A histidine on a loop of the target, an MmcQ/YjbR family DNA-binding protein from Vagococcus, lay at the heart of the site, where two helices of a 91-residue minibinder closed around it. Nothing was tested at the bench: every structure and every effect on binding described here is a model's prediction.

Target sequence: MQVLINYGQSLPYAKVYHREDWDVYYFDIFGKMFGLLSPLASQDTTLSLKNTPEQNEEWRELYPDDIIPGFHLNKKHWNTIAIANETITEELLCQLIKISYSLVCQNLKKEQKQLIAKVTEDE

Starting binder: MTEEEREALRRMIRSIDMIMHVAEQDPDFEVSEAEEAVREALEEVRREVGEDSPLYQRLAEQFRRIVRSGNFDRRDFIESMLNFAINILNQ

Predicted complex (target, then binder):
Amino acid sequence: MQVLINYGQSLPYAKVYHREDWDVYYFDIFGKMFGLLSPLASQDTTLSLKNTPEQNEEWRELYPDDIIPGFHLNKKHWNTIAIANETITEELLCQLIKISYSLVCQNLKKEQKQLIAKVTEDE
Amino acid sequence: MTEEEREALRRMIRSIDMIMHVAEQDPDFEVSEAEEAVREALEEVRREVGEDSPLYQRLAEQFRRIVRSGNFDRRDFIESMLNFAINILNQ
């Protein structure tokens, strides 16, 4: 769980913080959500991430017991991943976090995209 | 209302508030998707307190009433359920 939080915080201009009102870790890029990590008492630990509809469907076919359409989210654009059983590795989860971040960044303002592009280009 | 029912209601309110936040950020979040998301929150209540719970039955009836009204605005749909749930909690 901490590895996923640390990875999300490492992305350019990203912030990951606990939202007390929802009791989740919220993955934030310039005020837009790119992930939710739920420690809700009534649920197993889950990570909800954005992907393309085609990719979301392919991941659900590959991991039908662990990945469902986005719970409480747009079911075309989000998947919810059970992470407590560790079937899906932290490495793969970090790759999916990066994809979600990148997709949400596509809808940012031009100035915000340019800030991110400068940091990414220097890598 | 039992303490178990009260806690389930608080959890539902939390979920619906989150659904509203997500819908506000996503212009592609259609009313049918808001219905499904709120239905999921209602199903969580049913799982926690049982189908025979007076709380669940009140929430389920209001959900069906709003759906039948033909609400064409996802925000109005979500707000109607949120306000109904908050009003019950404050009783």

That histidine, His72, belonged to a target loop running from Phe71 through Lys75, which met the binder's second helix and the loop before it. The binder's first helix also touched His72 and covered a neighbouring target patch of Trp22, Tyr26 and Met33. Each design was made from the current lead, initially this starting binder, and compared with it.

The first design carried V31N, in the second helix, and its predicted binding was essentially unchanged. Neither valine nor asparagine made steady contact with the target, and the mutation was not kept.

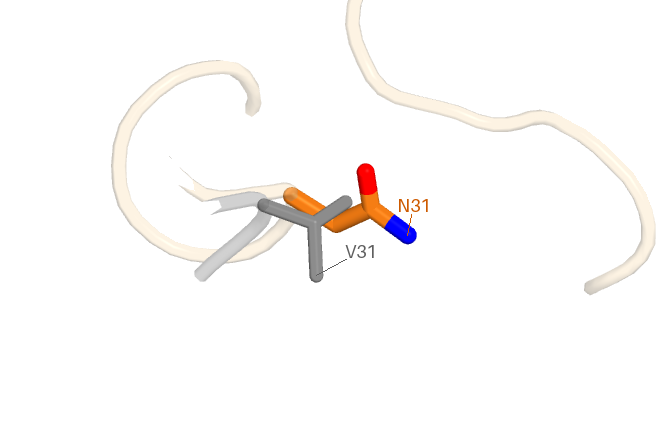
V31N is shown with the old side chain gray and the new one orange; target residues, blue in other close-ups, are too distant to appear. Dashes in these pictures mark polar contacts in a single prediction; the text counts only contacts that most of the models share.

The next design combined I19K, F29L and E40N, which in the model left the binder far worse at binding the target. Binder Ile19 had rested against target His72, and binder Phe29 against target Leu73 and Asn74. From the second helix, Glu40 had touched target Phe71, hydrogen-bonded to His72 and formed a salt bridge with Lys75. The variant could not be placed reliably on the target, so no single mutation could be blamed.

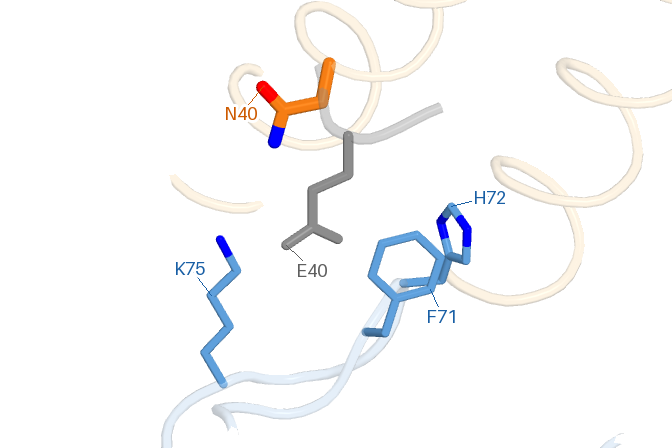
E40N is shown with target Phe71, His72 and Lys75.

With R11Q, H21E and D76E together, binding was expected to be stronger than the current lead's. In the first helix, His21 had leaned on target Trp22 and Tyr26, hydrogen-bonding to the latter. Glu21 gave up Tyr26, stayed against Trp22 and formed a salt bridge with target Arg19. That charge pair is a plausible cause, since binder positions 11 and 76 had no lasting contacts, but H21E was never tried alone. All three mutations were carried forward.

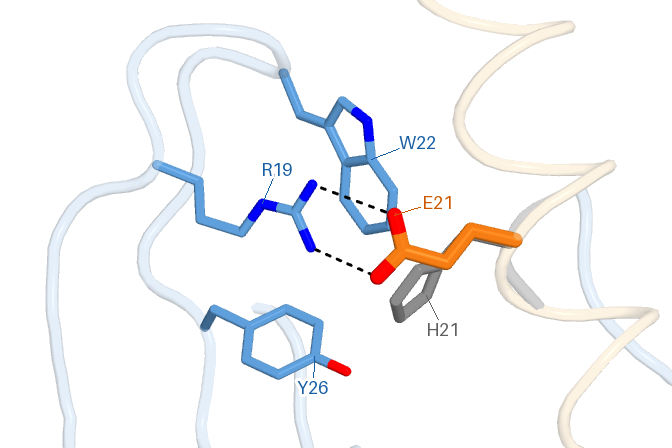
H21E is shown with target Arg19, Trp22 and Tyr26.

Predicted binding improved with E33D, in the second helix. Glu33 had hydrogen-bonded to target Asn74 and paired with target Lys76. Aspartate, one methylene shorter, instead nestled against Asn74 and hydrogen-bonded to the backbone of target Lys75. Binder Asp28 also gained a backbone hydrogen bond to Asn74, and binder Asp17 no longer sat near the like charge of target Asp21. A closer fit to the loop may have outweighed the lost salt bridge. This design became the current lead.

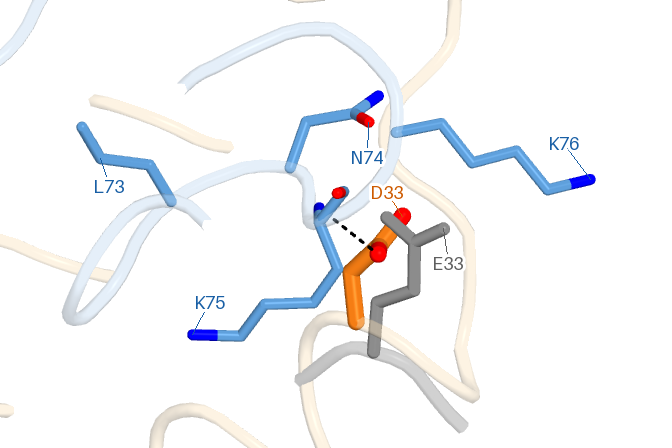
E33D is shown with target Leu73, Asn74, Lys75 and Lys76.

V31N, tried on this new background, appeared in the model to make the binder no better or worse. Position 31 again lacked a steady partner, and although binder Val22 lost touch with target Trp22, little seemed to follow from it. The lead stood.

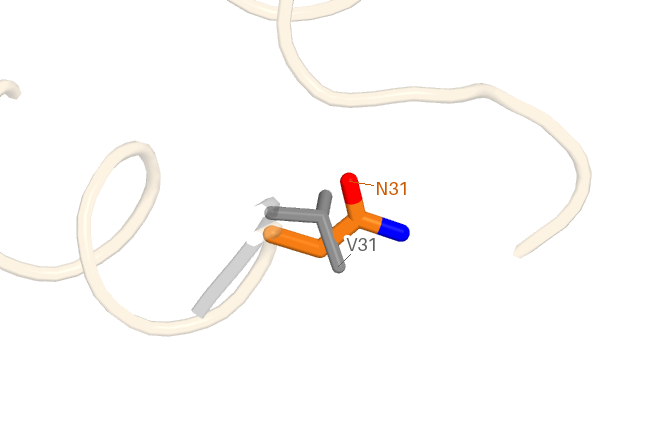
V31N is shown with no target residue near enough to draw.

For A37H, in the second helix, the expectation was much weaker binding than the current lead's. Ala37 had sat against target His72 and made a backbone hydrogen bond to it. Histidine kept both contacts and reached target Leu73, but binder Asp28 lost its hold on target Asn74 and His77, and binder Asp17 again approached target Asp21. The ring probably needed more room than this spot offered.

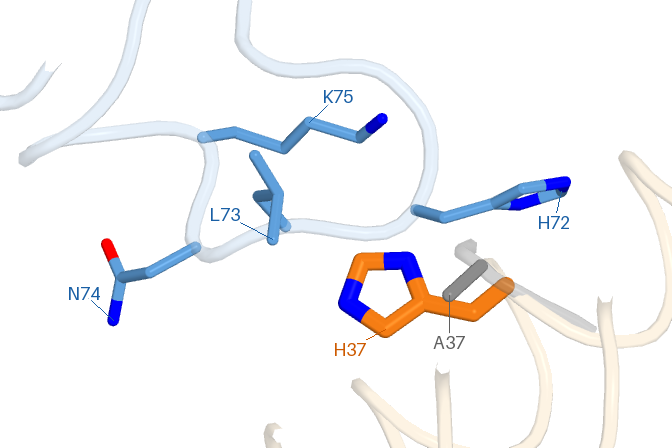
A37H is shown with target His72, Leu73, Asn74 and Lys75.

The A37Y variant was severely impaired in predicted binding. Tyrosine touched target His72, Leu73 and Lys75 and hydrogen-bonded to the loop's backbone. However, the original backbone bond to His72 disappeared, as did binder Asp28's contacts and the packing of binder Phe29 against Leu73. A large side chain can apparently collect contacts of its own while costing its neighbours more valuable ones.

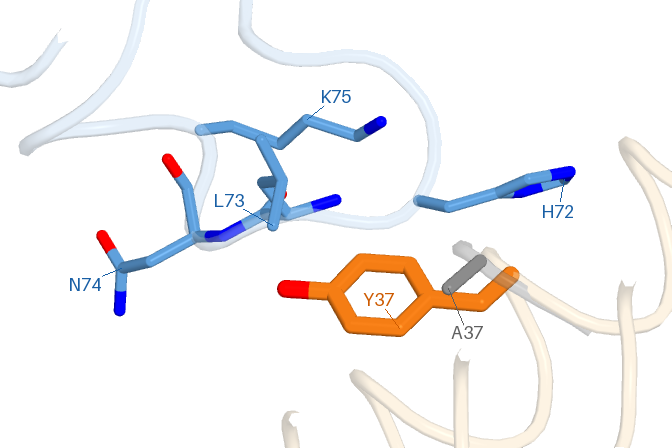
A37Y is shown with target His72, Leu73, Asn74 and Lys75.

In the model, N71I, in a binder loop, left binding about where it was. Neither the polar asparagine nor the hydrophobic isoleucine engaged the target, and the mutation was dropped.

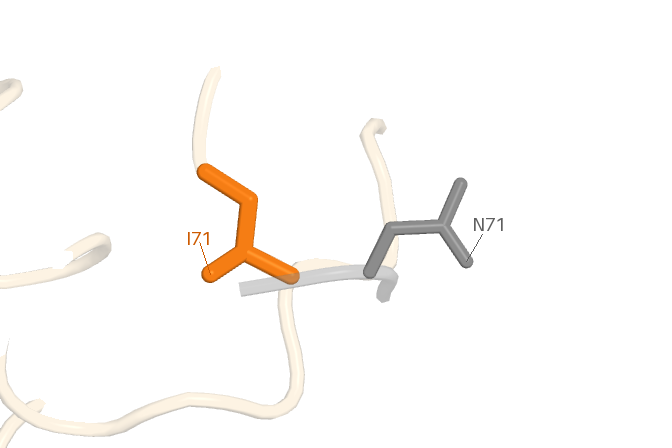
N71I is shown with no target residue in range.

R14K, in the first helix, was expected to bind on par with the current lead. Arginine and lysine both only grazed target Asp21, so exchanging one positive charge for another probably mattered little. Binder Glu21 came near the same aspartate without evident cost, and Arg14 stayed.

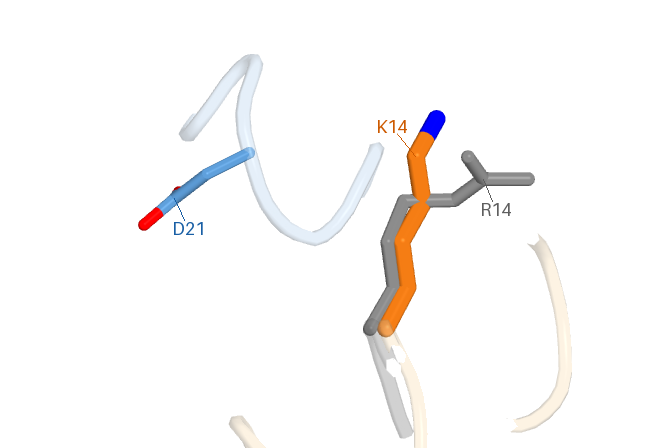
R14K is shown with target Asp21.

The V22L design, also altered in the first helix, showed improved computed binding. Valine had lain among target Trp22, Met33 and Leu73, and leucine touched the same residues, so no new partner explained the gain. Its extra carbon may simply have filled this hydrophobic patch more completely. V22L joined the current lead.

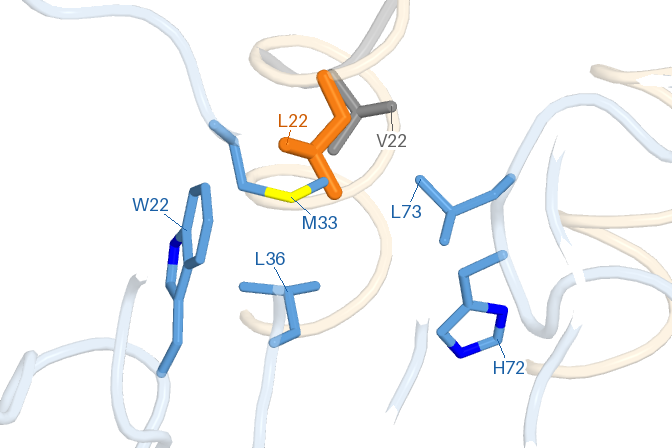
V22L is shown with target Trp22, Met33, Leu36, His72 and Leu73.

I66L, in the third helix, seemed neither to help nor to harm modelled binding. It exchanged similar hydrophobic side chains at a position with no stable target contact, and it was not retained.

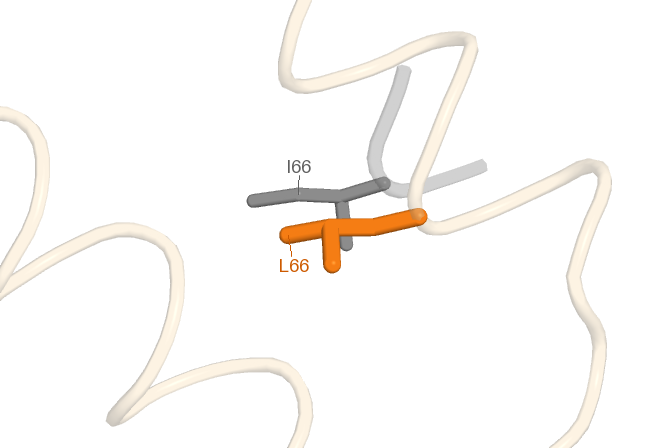
I66L is shown with no target residue close by.

When A37H was made on the lead containing Leu22, the predicted binding was far weaker. Histidine again touched target His72 and Leu73, but this time lost alanine's backbone hydrogen bond. Binder Phe29 came away from target Leu73 and Asn74, and binder Asp26 lost its bond to Asn74. Once more, bulk at position 37 appeared to pry the binder's adjacent loop off the target.

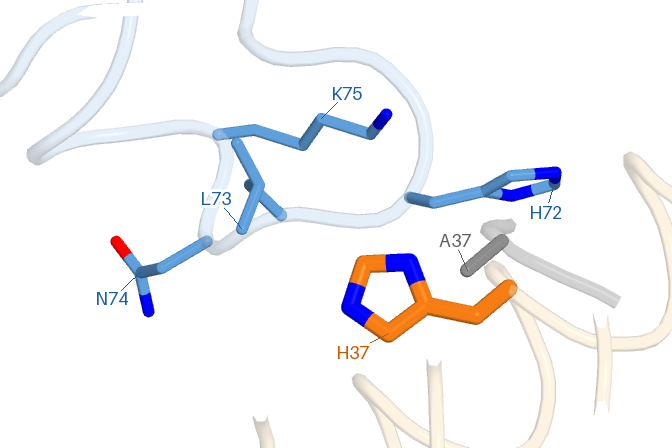
A37H is shown beside target His72, Leu73, Asn74 and Lys75.

A design combining F29E, A37H and I78M had impaired binding in the prediction. Where binder Phe29 had covered target Leu73 and Asn74, glutamate merely brushed Asn74. Binder His37 lacked the backbone bond to target His72, binder Asp33 lost its contacts, and position 78, in the fourth helix, had no steady partner before or after. The contacts did not clearly explain why this setback was milder than that of A37H alone.

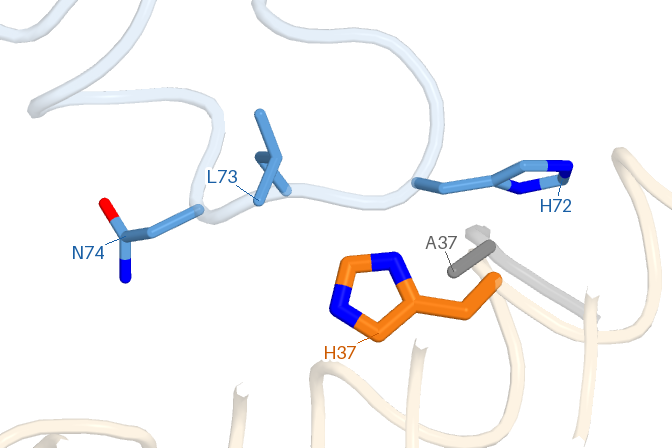
A37H is shown with target His72, Leu73 and Asn74.

In the model, D33L made the binder worse at binding the target. Leucine's side chain could not replace aspartate's hydrogen bond to the backbone of target Lys75, and it only skimmed target Asn74 and Lys76. Binder Glu40 also lost a hydrogen bond to target His72. Together with E33D, this suggested that the position suited a side chain both short and polar.

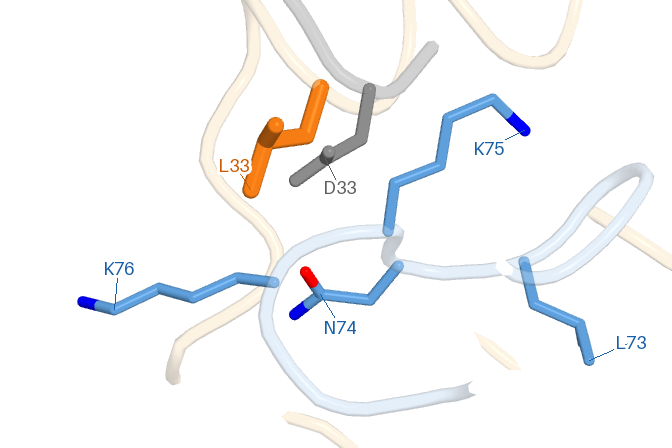
D33L is shown with target Leu73, Asn74, Lys75 and Lys76.

For E30V, in the loop between the first two helices, binding was expected to be weaker than the current lead's. Glu30 had made no steady contact, and valine lightly touched target His72, Leu73 and Asn74. Binder Phe29 gained a backbone bond to Asn74, but binder Leu22, Asp26 and Asp28 lost contacts with target Leu73, Asn74 and His77, respectively. The branched valine may have reshaped the loop, which would explain how a residue without a partner could still matter.

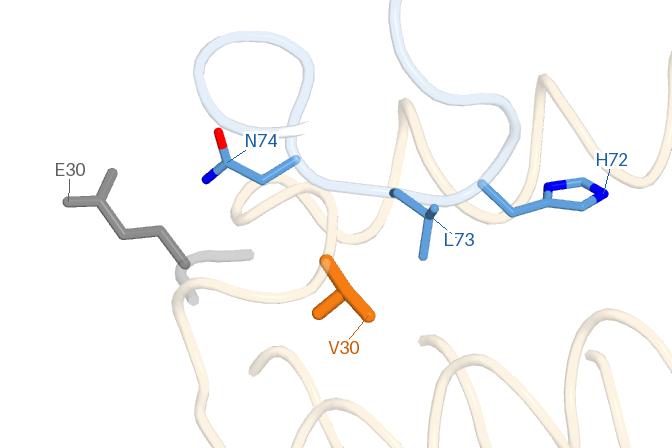
E30V is shown with target His72, Leu73 and Asn74, with the old binder laid onto the new pose.

F29E on its own greatly impaired predicted binding. Glutamate touched target Asn74 and hydrogen-bonded to its backbone, but abandoned target Leu73, while binder Asp26, Asp28 and Asp33 all lost contacts with Asn74. Replacing an aromatic ring with another carboxylate in an already acidic loop probably removed a hydrophobic anchor and added repulsion. The penalty exceeded that of the triple design containing F29E, so these effects did not simply add up.

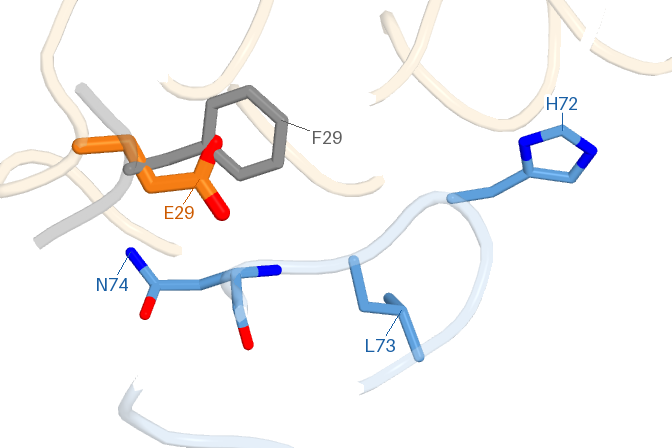
F29E is shown with target His72, Leu73 and Asn74.

The best design overall was the lead established by V22L. It carried R11Q, H21E, V22L, E33D and D76E, had a confidently modelled interface, and was predicted to bind far better than the starting binder.

Final binder: MTEEEREALRQMIRSIDMIMELAEQDPDFEVSDAEEAVREALEEVRREVGEDSPLYQRLAEQFRRIVRSGNFDRREFIESMLNFAINILNQ

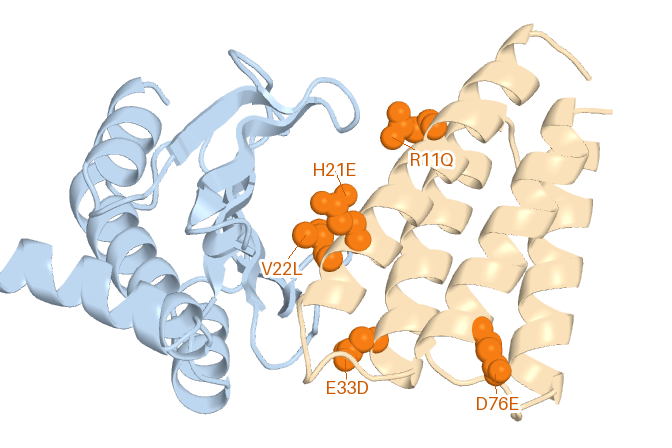
The final complex is shown with the target pale blue, the binder pale orange and the side chains that differ from the start as orange spheres.

Against this target, the predictions favored a binder that filled the hydrophobic patch and lay close along the His72 loop. On the first helix, that meant leucine at position 22 against target Trp22, Met33 and Leu73, with hydrophobic binder Met18 and Ile19 against target His72. Binder Gln25 supplied hydrogen bonds to target Tyr26 and the Met33 backbone. An acid at binder position 21, facing target Arg19, also looked useful, though it was tested only alongside other mutations.

Along the target loop, the predictions favored an aromatic ring at binder position 29, a short, hydrogen-bonding aspartate at 33 and a small alanine at 37. Binder Asp26 and Asp28 held target Asn74, while binder Glu40 linked target His72 and Lys75. The changes to avoid were bulky rings at binder position 37, an acid at 29, leucine at 33, valine at 30, and the combination of I19K, F29L and E40N. The single mutations at binder positions 14, 31, 66 and 71, on or beyond the rim of the interface, offered no predicted gain.